Designing a minibinder against a barstar family protein

The binder covers a mostly helical surface of a barstar family protein from an uncultured Friedmanniella species. Aromatic and aliphatic side chains lie among aspartates and arginines there, and a tryptophan-bearing loop forms one edge. All structures and binding effects described here are computed predictions, with no experimental measurement behind them.

Target sequence, possibly one domain of the protein: MAGEEPGADGLTWLEPDQLGEALALWRAEHPEGTVLELRGERAADRSAFFDEAATAWSLPSWFGRNWDALYDALNDLSWLDRPACLLVVHRADRLLRDSPEQREVLLRVLADASRRWADNPGPGTFTTLLVTDGDTAGG

Starting design, an 88-residue minibinder: MSAESLAFRRLSREEKIAHLRRYYERRRGLGGYADDEADRRDLRRFRELVEAGLEDGSDEELDAFYDFLREFYPFHYRRLLAAVRRAA

Backbone model:
């Protein structure tokens, strides 16, 4: 899904100094939602990503470590027991930097999951904030 | 082997087929994000099994398909299983 507008797909790129306000607004809108976090510098390749996500998001032990299982998880969200979910990826410039094809797959999974929730009626939602490193992209 | 995988293996052939068909139809197809050749091969294999007819699969193929669906679509399947068990 490279080339699509990030905000239109539920993916929003932020500078680090924009995160505080974005979080505050999201939490005000979803007081019973949950925020998941991922440290991009800890997820430089496929294996590291799934290790970090499984721990940081408390994925069940039976989670299959593959992109289809991740998409299935994000379209369900039941292990979080909350209707709304925000994913914050810190230093997202570094996410899957050693596996650029995998990075494209992940971004597609995240965007497709957001679209699926947005297309369905109800309170459920899934969106992603991609917070830049700030110093590698120049801005 | 998971308790669910063992339980599936004990189902009659007719029950296995009905179970897989229900899961496949609720899943609305297979695949979309597989990123290595082994997974793509499995997706192709199981897509062909469904297209040819699950009735033509061996018990071993049906058992493998169940394990694949649980690995690749575990949340959707677990919701279906829980709903069926509550109704029973």
């Amino acid at each position: 899904m490279a080339g699509e507008e990030p905000g239109a797909d539920g993916l929003t790129w932020l500078e680090p100094d924009q995160l505080g306000e974005a979080l505050a607004l999201w939490r005000a809108e979803h007081p019973e939602g949950t925020v998941l976090e991922l440290r991009g510098e800890r997820a430089a390749d496929r294996s590291a990503f799934f290790d970090e996500a499984a721990t940081a998001w408390s994925l069940p032990s039976w989670f299959g470590r593959n992109w289809d299982a991740l998409y299935d998880a994000l379209n369900d969200l039941s292990w979080l027991d909350r209707p709304a979910c925000l994913l914050v990826v810190h230093r997202a410039d570094r996410l899957l930097r050693d596996s650029p094809e995998q990075r494209e797959v992940l971004l597609r999974v995240l965007a497709d999951a957001s679209r699926r929730w947005a297309d369905n009626p109800g309170p459920g939602t899934f969106t992603t904030l991609l917070v830049t490193d700030g110093d590698t992209a120049g801005g | 082997m998971s308790a669910e995988s063992l339980a599936f293996r004990r189902l009659s052939r007719e029950e296995k087929i009905a179970h897989l068909r229900r899961y496949y139809e609720r899943r609305r197809g297979l695949g979309g994000y597989a990123d290595d050749e082994a997974d793509r091969r499995d997706l192709r294999r199981f897509r062909e099994l469904v297209e040819a007819g699950l009735e033509d699969g061996s018990d071993e193929e049906l058992d493998a398909f169940y394990d694949f669906l649980r690995e690749f679509y575990p949340f959707h399947y677990r919701r279906l299983l829980a709903a069926v068990r509550r109704a029973a």

The binder meets this surface with two segments. A loop spanning G32 to D35 lies against target R46, W67, D68 and the helix carrying Q102 to D112. A stretch from binder E71 to R79, running from helix 4 into helix 5, covers target W62, N66 and the helix bearing D68 to D76. Substitutions always refer to the binder. Each candidate is made from, and compared with, the parent sequence, meaning the best design up to that point.

1. F75→E changes a helix 5 residue whose ring packs against target P60, W62, D72, A73, D76 and W79. The candidate is predicted to bind much more weakly, and no reliable bound structure emerges. Glutamate probably fails to cover this partly hydrophobic patch, and it brings negative charge close to two target aspartates.

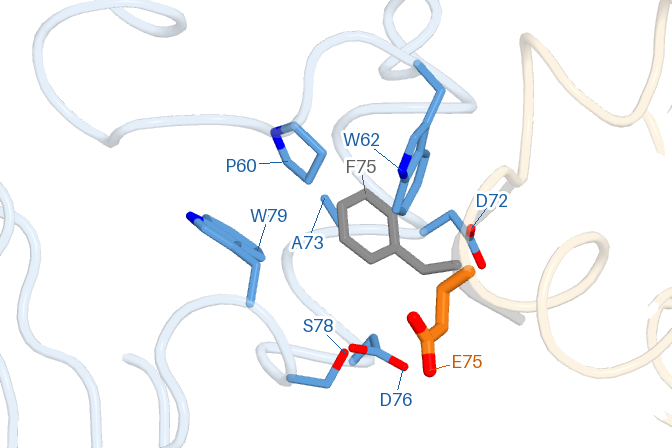
F75→E overlaid on the parent's pose near target W62, D72, D76 and W79, with the old side chain gray, the new one orange and target residues blue. Each close-up shows one of several predicted models, with close polar atoms joined by dashes; only those that persist from model to model count as bonds in the text.

2. D35→H + F75→N replaces that same ring along with a loop aspartate, which forms a salt bridge with target R46 and hydrogen bonds to W67 and Q102. Predicted binding is weaker, and the model cannot place the binder with confidence. Losing either the charge pair or the aromatic packing could be responsible.

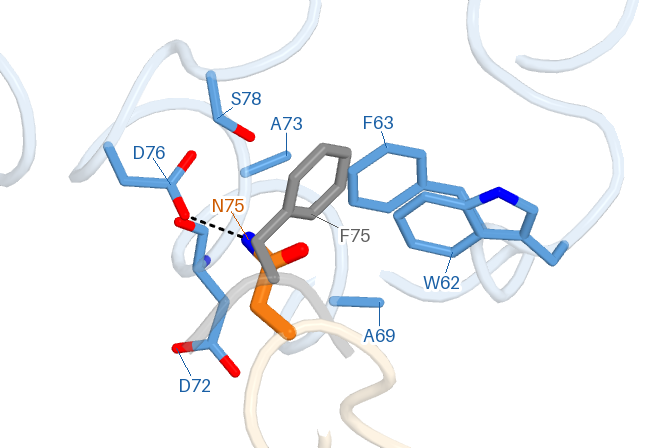
F75→N beside target W62, F63, D72 and D76.

3. F72→I + Y73→R + F75→A removes the aromatic rings around the start of helix 5. In the parent, F72 rests on target N66 and D68, Y73 on D68, and F75 on the W62 patch. Much weaker binding is predicted, with no settled pose. Alanine should leave the patch largely uncovered, although the other substitutions may contribute.

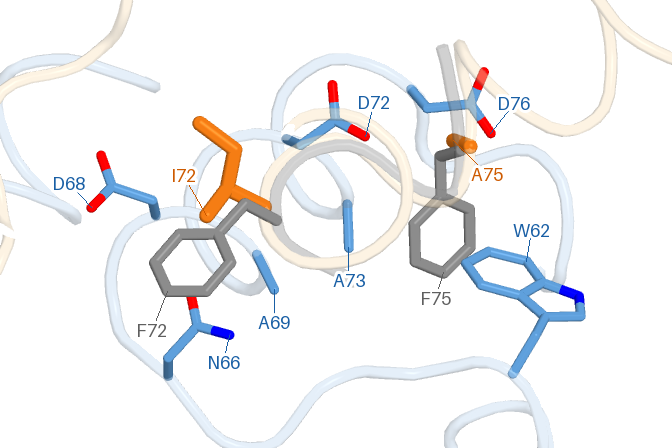
F75→A and F72→I near target W62, N66, D68 and D72.

4. D35→K reverses the charge of the residue paired with target R46. This candidate is expected to bind far more weakly, and its position on the target is uncertain. Lysine likely turns attraction into repulsion, and it cannot accept hydrogen bonds from target W67 or Q102.

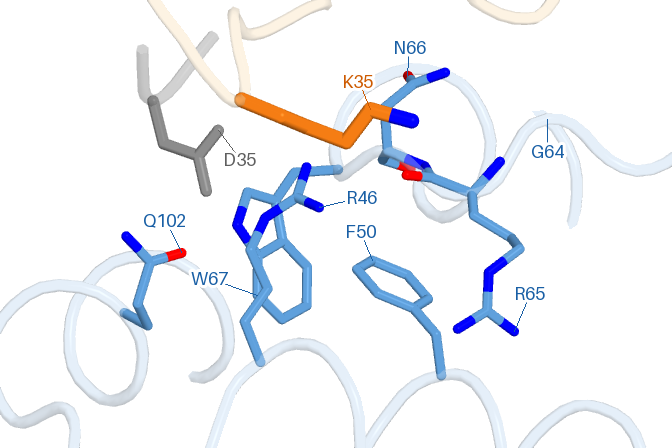
D35→K overlaid on the parent's pose, with target R46, W67 and Q102.

5. D35→N + P74→V alters the partner of target R46 and the proline that lies against target W62 and A69. Computed binding weakens sharply, leaving no dependable pose. Asparagine keeps the shape of aspartate without its charge, while valine may disturb the start of helix 5. The two effects cannot be separated.

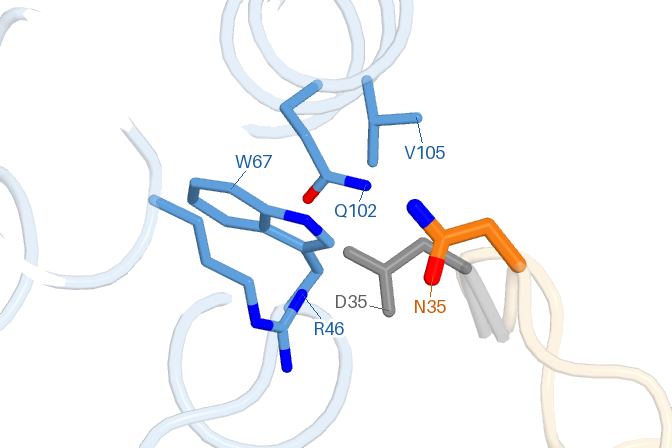
D35→N among target R46, W67, Q102 and V105.

6. F72→E + F75→V exchanges the phenylalanines that cover target N66 and D68 and the W62 patch, respectively. The pair is predicted to bind much more weakly, with its docking unresolved. Glutamate would sit near the like charge of target D68, and valine, though hydrophobic, may be too short to stand in for a ring.

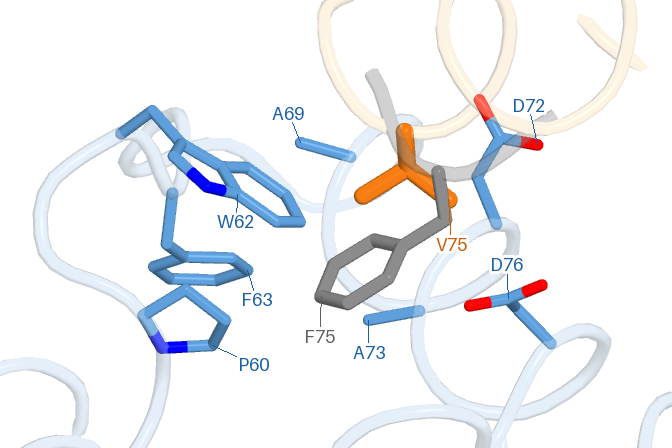
F75→V facing target P60, W62, D72 and D76.

7. F72→W + Y73→K + F75→Q revisits the side chains over target N66, D68 and W62. The prediction is for far weaker binding, and no trustworthy complex is obtained. The loss of F75 is a plausible cause, as with the other replacements there, but the bulkier tryptophan and the lysine are not tested separately.

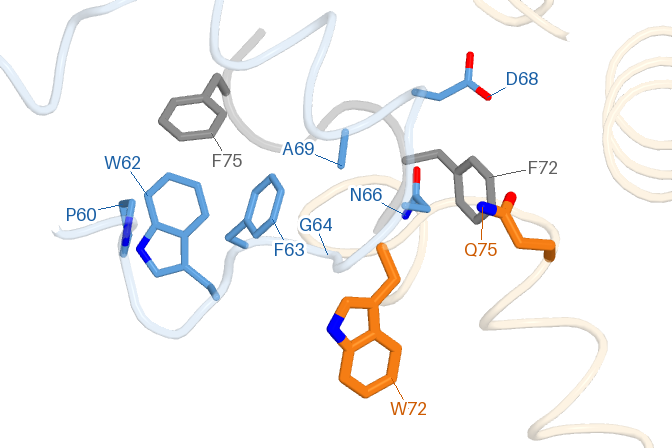
F75→Q and F72→W overlaid on the parent's pose near target W62, N66 and D68.

8. D35→E + F72→L makes conservative changes to the aspartate paired with target R46 and the ring over target N66 and D68. Modelled binding is weaker, without a well-defined pose. Keeping charge and hydrophobicity is apparently not enough: glutamate may overreach its partners, or leucine may fit less well than a flat ring.

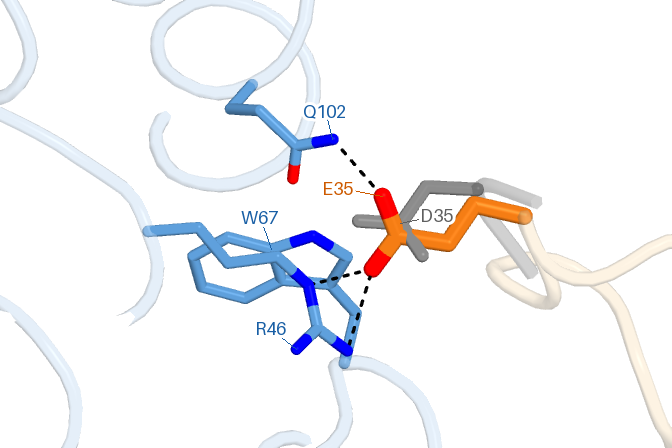
D35→E with target R46, W67 and Q102.

9. D35→H + E71→W + R78→M changes the partner of target R46, a residue whose backbone hydrogen bonds to target N66, and an arginine lying against target W62. The candidate is predicted to bind more weakly, and its placement is unreliable. Histidine cannot reproduce the aspartate's salt bridge, which offers one possible explanation.

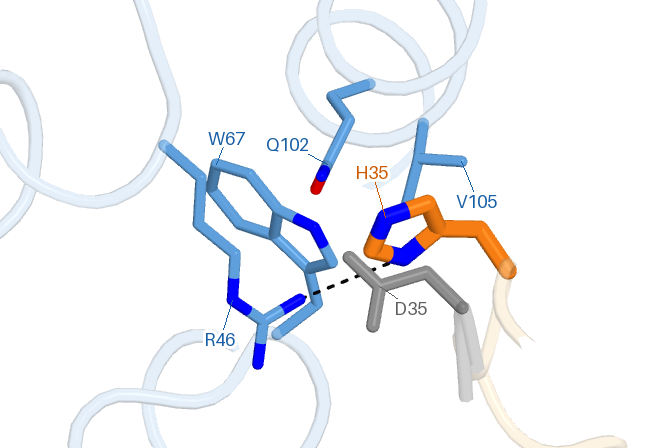
D35→H near target R46, W67, Q102 and V105.

10. F72→N acts alone on the helix 4 residue that packs against target N66 and D68 and shares a backbone hydrogen bond with target A69. Weaker binding is predicted, with no secure pose. Asparagine could in principle make the same backbone bond, so the ring itself probably contributes, through packing or by holding the local shape.

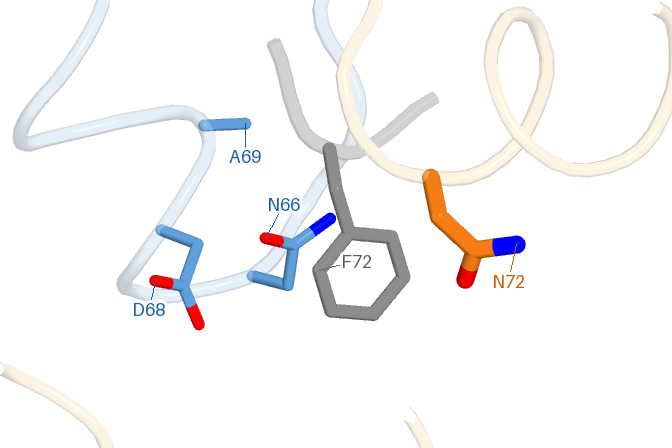
F72→N overlaid on the parent's pose beside target N66, D68 and A69.

11. E71→H + R78→M affects the backbone contact with target N66 and the side-chain packing on target W62. This combination is expected to bind more weakly, and the model settles on no convincing arrangement. Methionine may be a poorer partner than arginine for a tryptophan ring, but an effect of the histidine is equally possible.

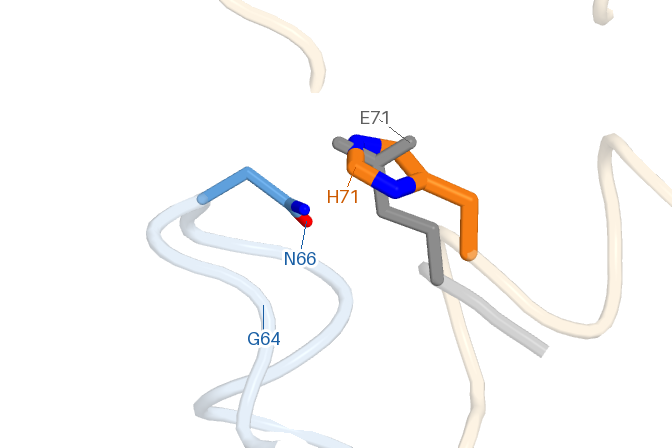
E71→H next to target G64 and N66.

12. Y33→R + F75→R + R78→V reaches both binding segments. Y33 sits among target W67, D68, Y71, V105, R108 and V109 and hydrogen bonds to D112, while F75 and R78 both touch target W62. Predicted binding falls steeply, and no credible pose remains. Removing the main aromatic contact from each segment probably costs more than arginine can recover from nearby aspartates.

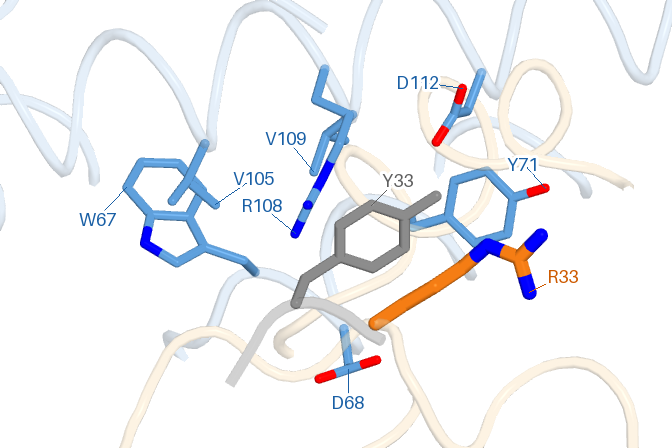
Y33→R overlaid on the parent's pose among target W67, Y71, R108 and D112.

13. G32→P + Y73→R changes a glycine whose backbone hydrogen bonds to target R108 and the tyrosine resting on target D68. The candidate is predicted to bind more tightly and becomes the parent sequence. P32 keeps the backbone bond, while R73 still touches D68 and adds packing and a salt bridge with target D72. The gain could come from that charge pair, from proline stiffening the loop, or from both.

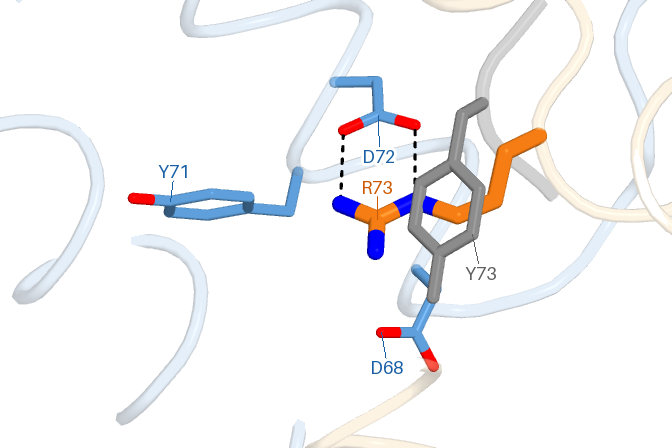
Y73→R with target D68, Y71 and D72.

14. A34→H enlarges a loop residue whose backbone hydrogen bonds to target D68. Binding is predicted to be much weaker. H34 retains the bond, so the contacts do not explain the loss, though the imidazole may be hard to accommodate in this loop.

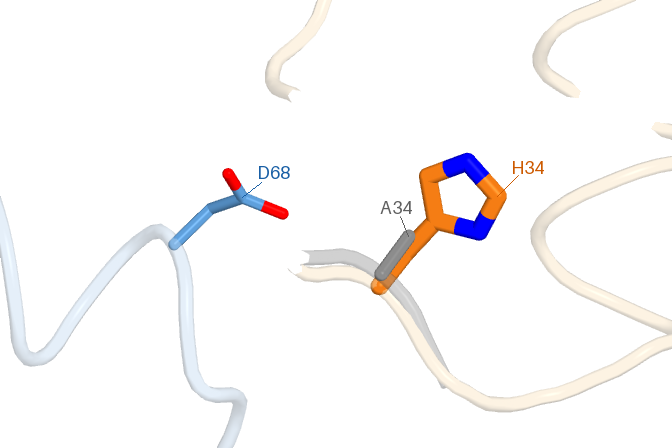
A34→H beside target D68.

15. Y33→L + R78→Y replaces the tyrosine lodged between target W67, Y71 and V109 and the arginine on target W62. The model predicts far weaker binding and gives no firm pose. Leucine is hydrophobic but lacks both the broad ring and the hydroxyl that can reach target D112. That is a likely cost, although Y78 may share responsibility.

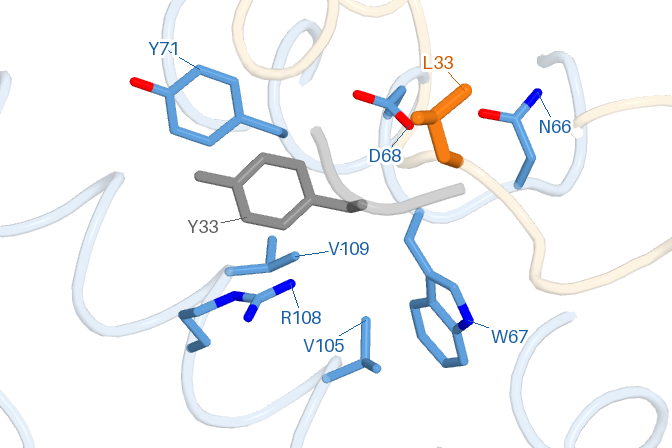
Y33→L overlaid on the parent's pose near target W67, Y71, V105 and V109.

16. Y33→R + A34→H changes neighbors that both hydrogen bond to target D68 through their backbones, with Y33 also filling the site beside target W67. A large drop in binding is predicted, and the pose becomes uncertain. Because A34→H is already damaging alone, this says little about arginine, which would lie near the like charge of target R108.

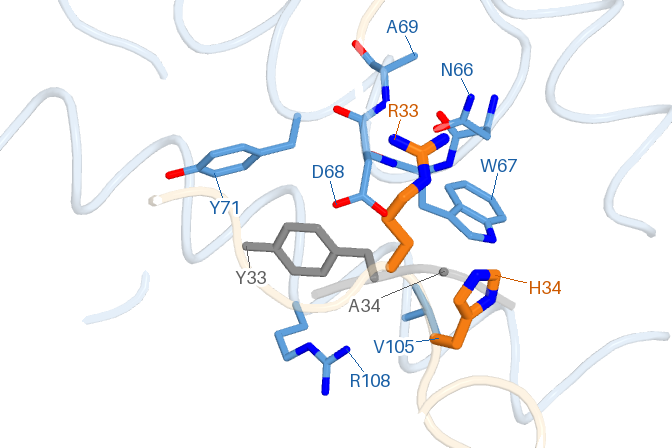
Y33→R and A34→H overlaid on the parent's pose near target W67, D68, Y71 and R108.

17. Y23→F removes a hydroxyl from a helix 2 residue that makes no persistent contact with the target. Tighter binding is predicted, and the substitution is carried forward. F23 also stays off the interface, so contacts offer no explanation. Better packing within the binder is one possibility.

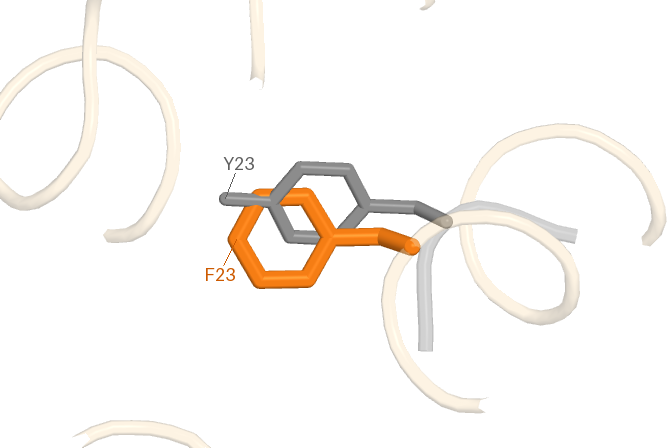
Y23→F, with no target residue close enough to be drawn.

18. A34→V + Y66→H + R73→Y changes the residue backbone-bonded to target D68, a helix 4 residue without lasting target contact, and the arginine paired with target D72. This candidate is predicted to bind more tightly and takes over as the parent sequence. V34 keeps its backbone bond, H66 makes no steady contact, and the restored Y73 only grazes target D68 and D72. The salt bridge disappears, as do a backbone bond from binder F72 to target N66 and packing of binder P74 on target F63. These contacts do not account for the gain, but they suggest that the salt bridge is dispensable.

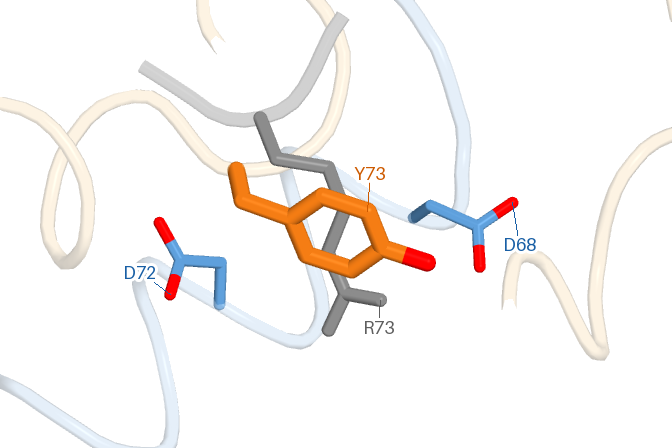
R73→Y beside target D68 and D72.

19. D35→P puts proline in place of the aspartate that bonds with target R46, W67 and Q102. The candidate is predicted to bind much more weakly and is not kept. P35 touches only W67, and although binder V34 gains packing on target D68, the salt bridge and hydrogen bonds at position 35 are gone. Their loss is the likely cause, perhaps compounded by backbone strain.

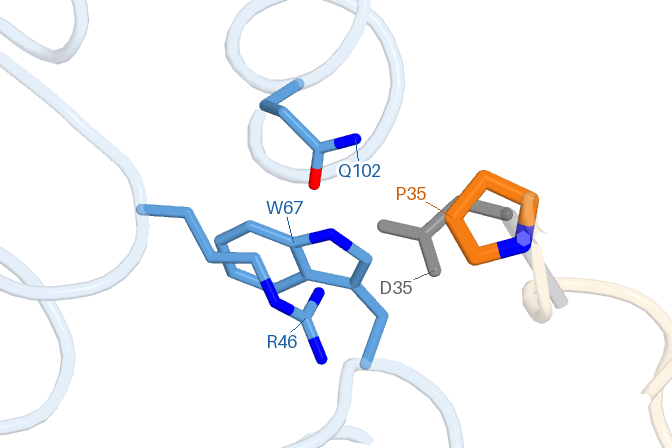
D35→P facing target R46, W67 and Q102.

The best design overall is candidate 18, which carries Y23→F + G32→P + A34→V + Y66→H relative to the start. It is predicted to bind far more tightly than the starting design, and its interface is modelled with confidence.

Final sequence: MSAESLAFRRLSREEKIAHLRRFYERRRGLGPYVDDEADRRDLRRFRELVEAGLEDGSDEELDAFHDFLREFYPFHYRRLLAAVRRAA

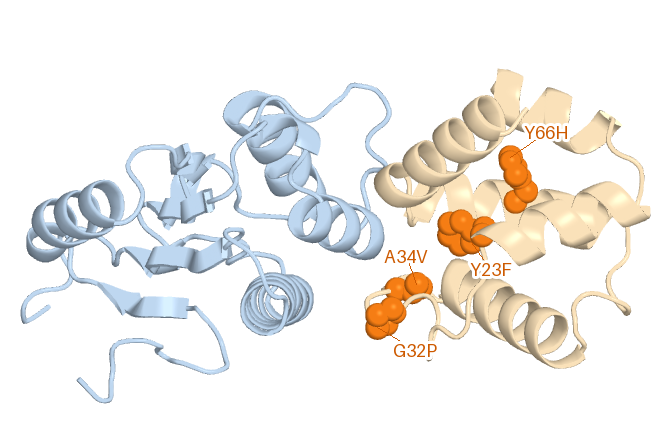
The final complex, with the target pale blue, the binder pale orange and side chains that differ from the start shown as orange spheres.

The predictions favor a binder with aromatic anchors in both segments and a well-placed negative charge. Position 33 suits a tyrosine that packs among target W67, Y71, V105 and V109 and bonds to D112, although its replacements are tested only in combination. Position 35 favors aspartate, facing target R46, W67 and Q102. Position 75 favors phenylalanine over the target W62 patch, and position 72 favors phenylalanine over target N66 and D68. Binder P74 and R78 against target W62, and the salt bridge from binder R79 to target D76, are reasonable to preserve, on less direct evidence.

The computed gains leave those anchors intact and come with proline at binder position 32, valine at 34, and changes away from the interface at 23 and 66. Of these, only Y23→F is shown to help by itself. Position 73 accepts tyrosine or arginine. The predictions argue against histidine at 34, lysine or proline at 35, and small or polar replacements for the anchoring rings. Binder R27 lies near the like charge of target R116 in the final model, and the effect of relieving that pairing is untested.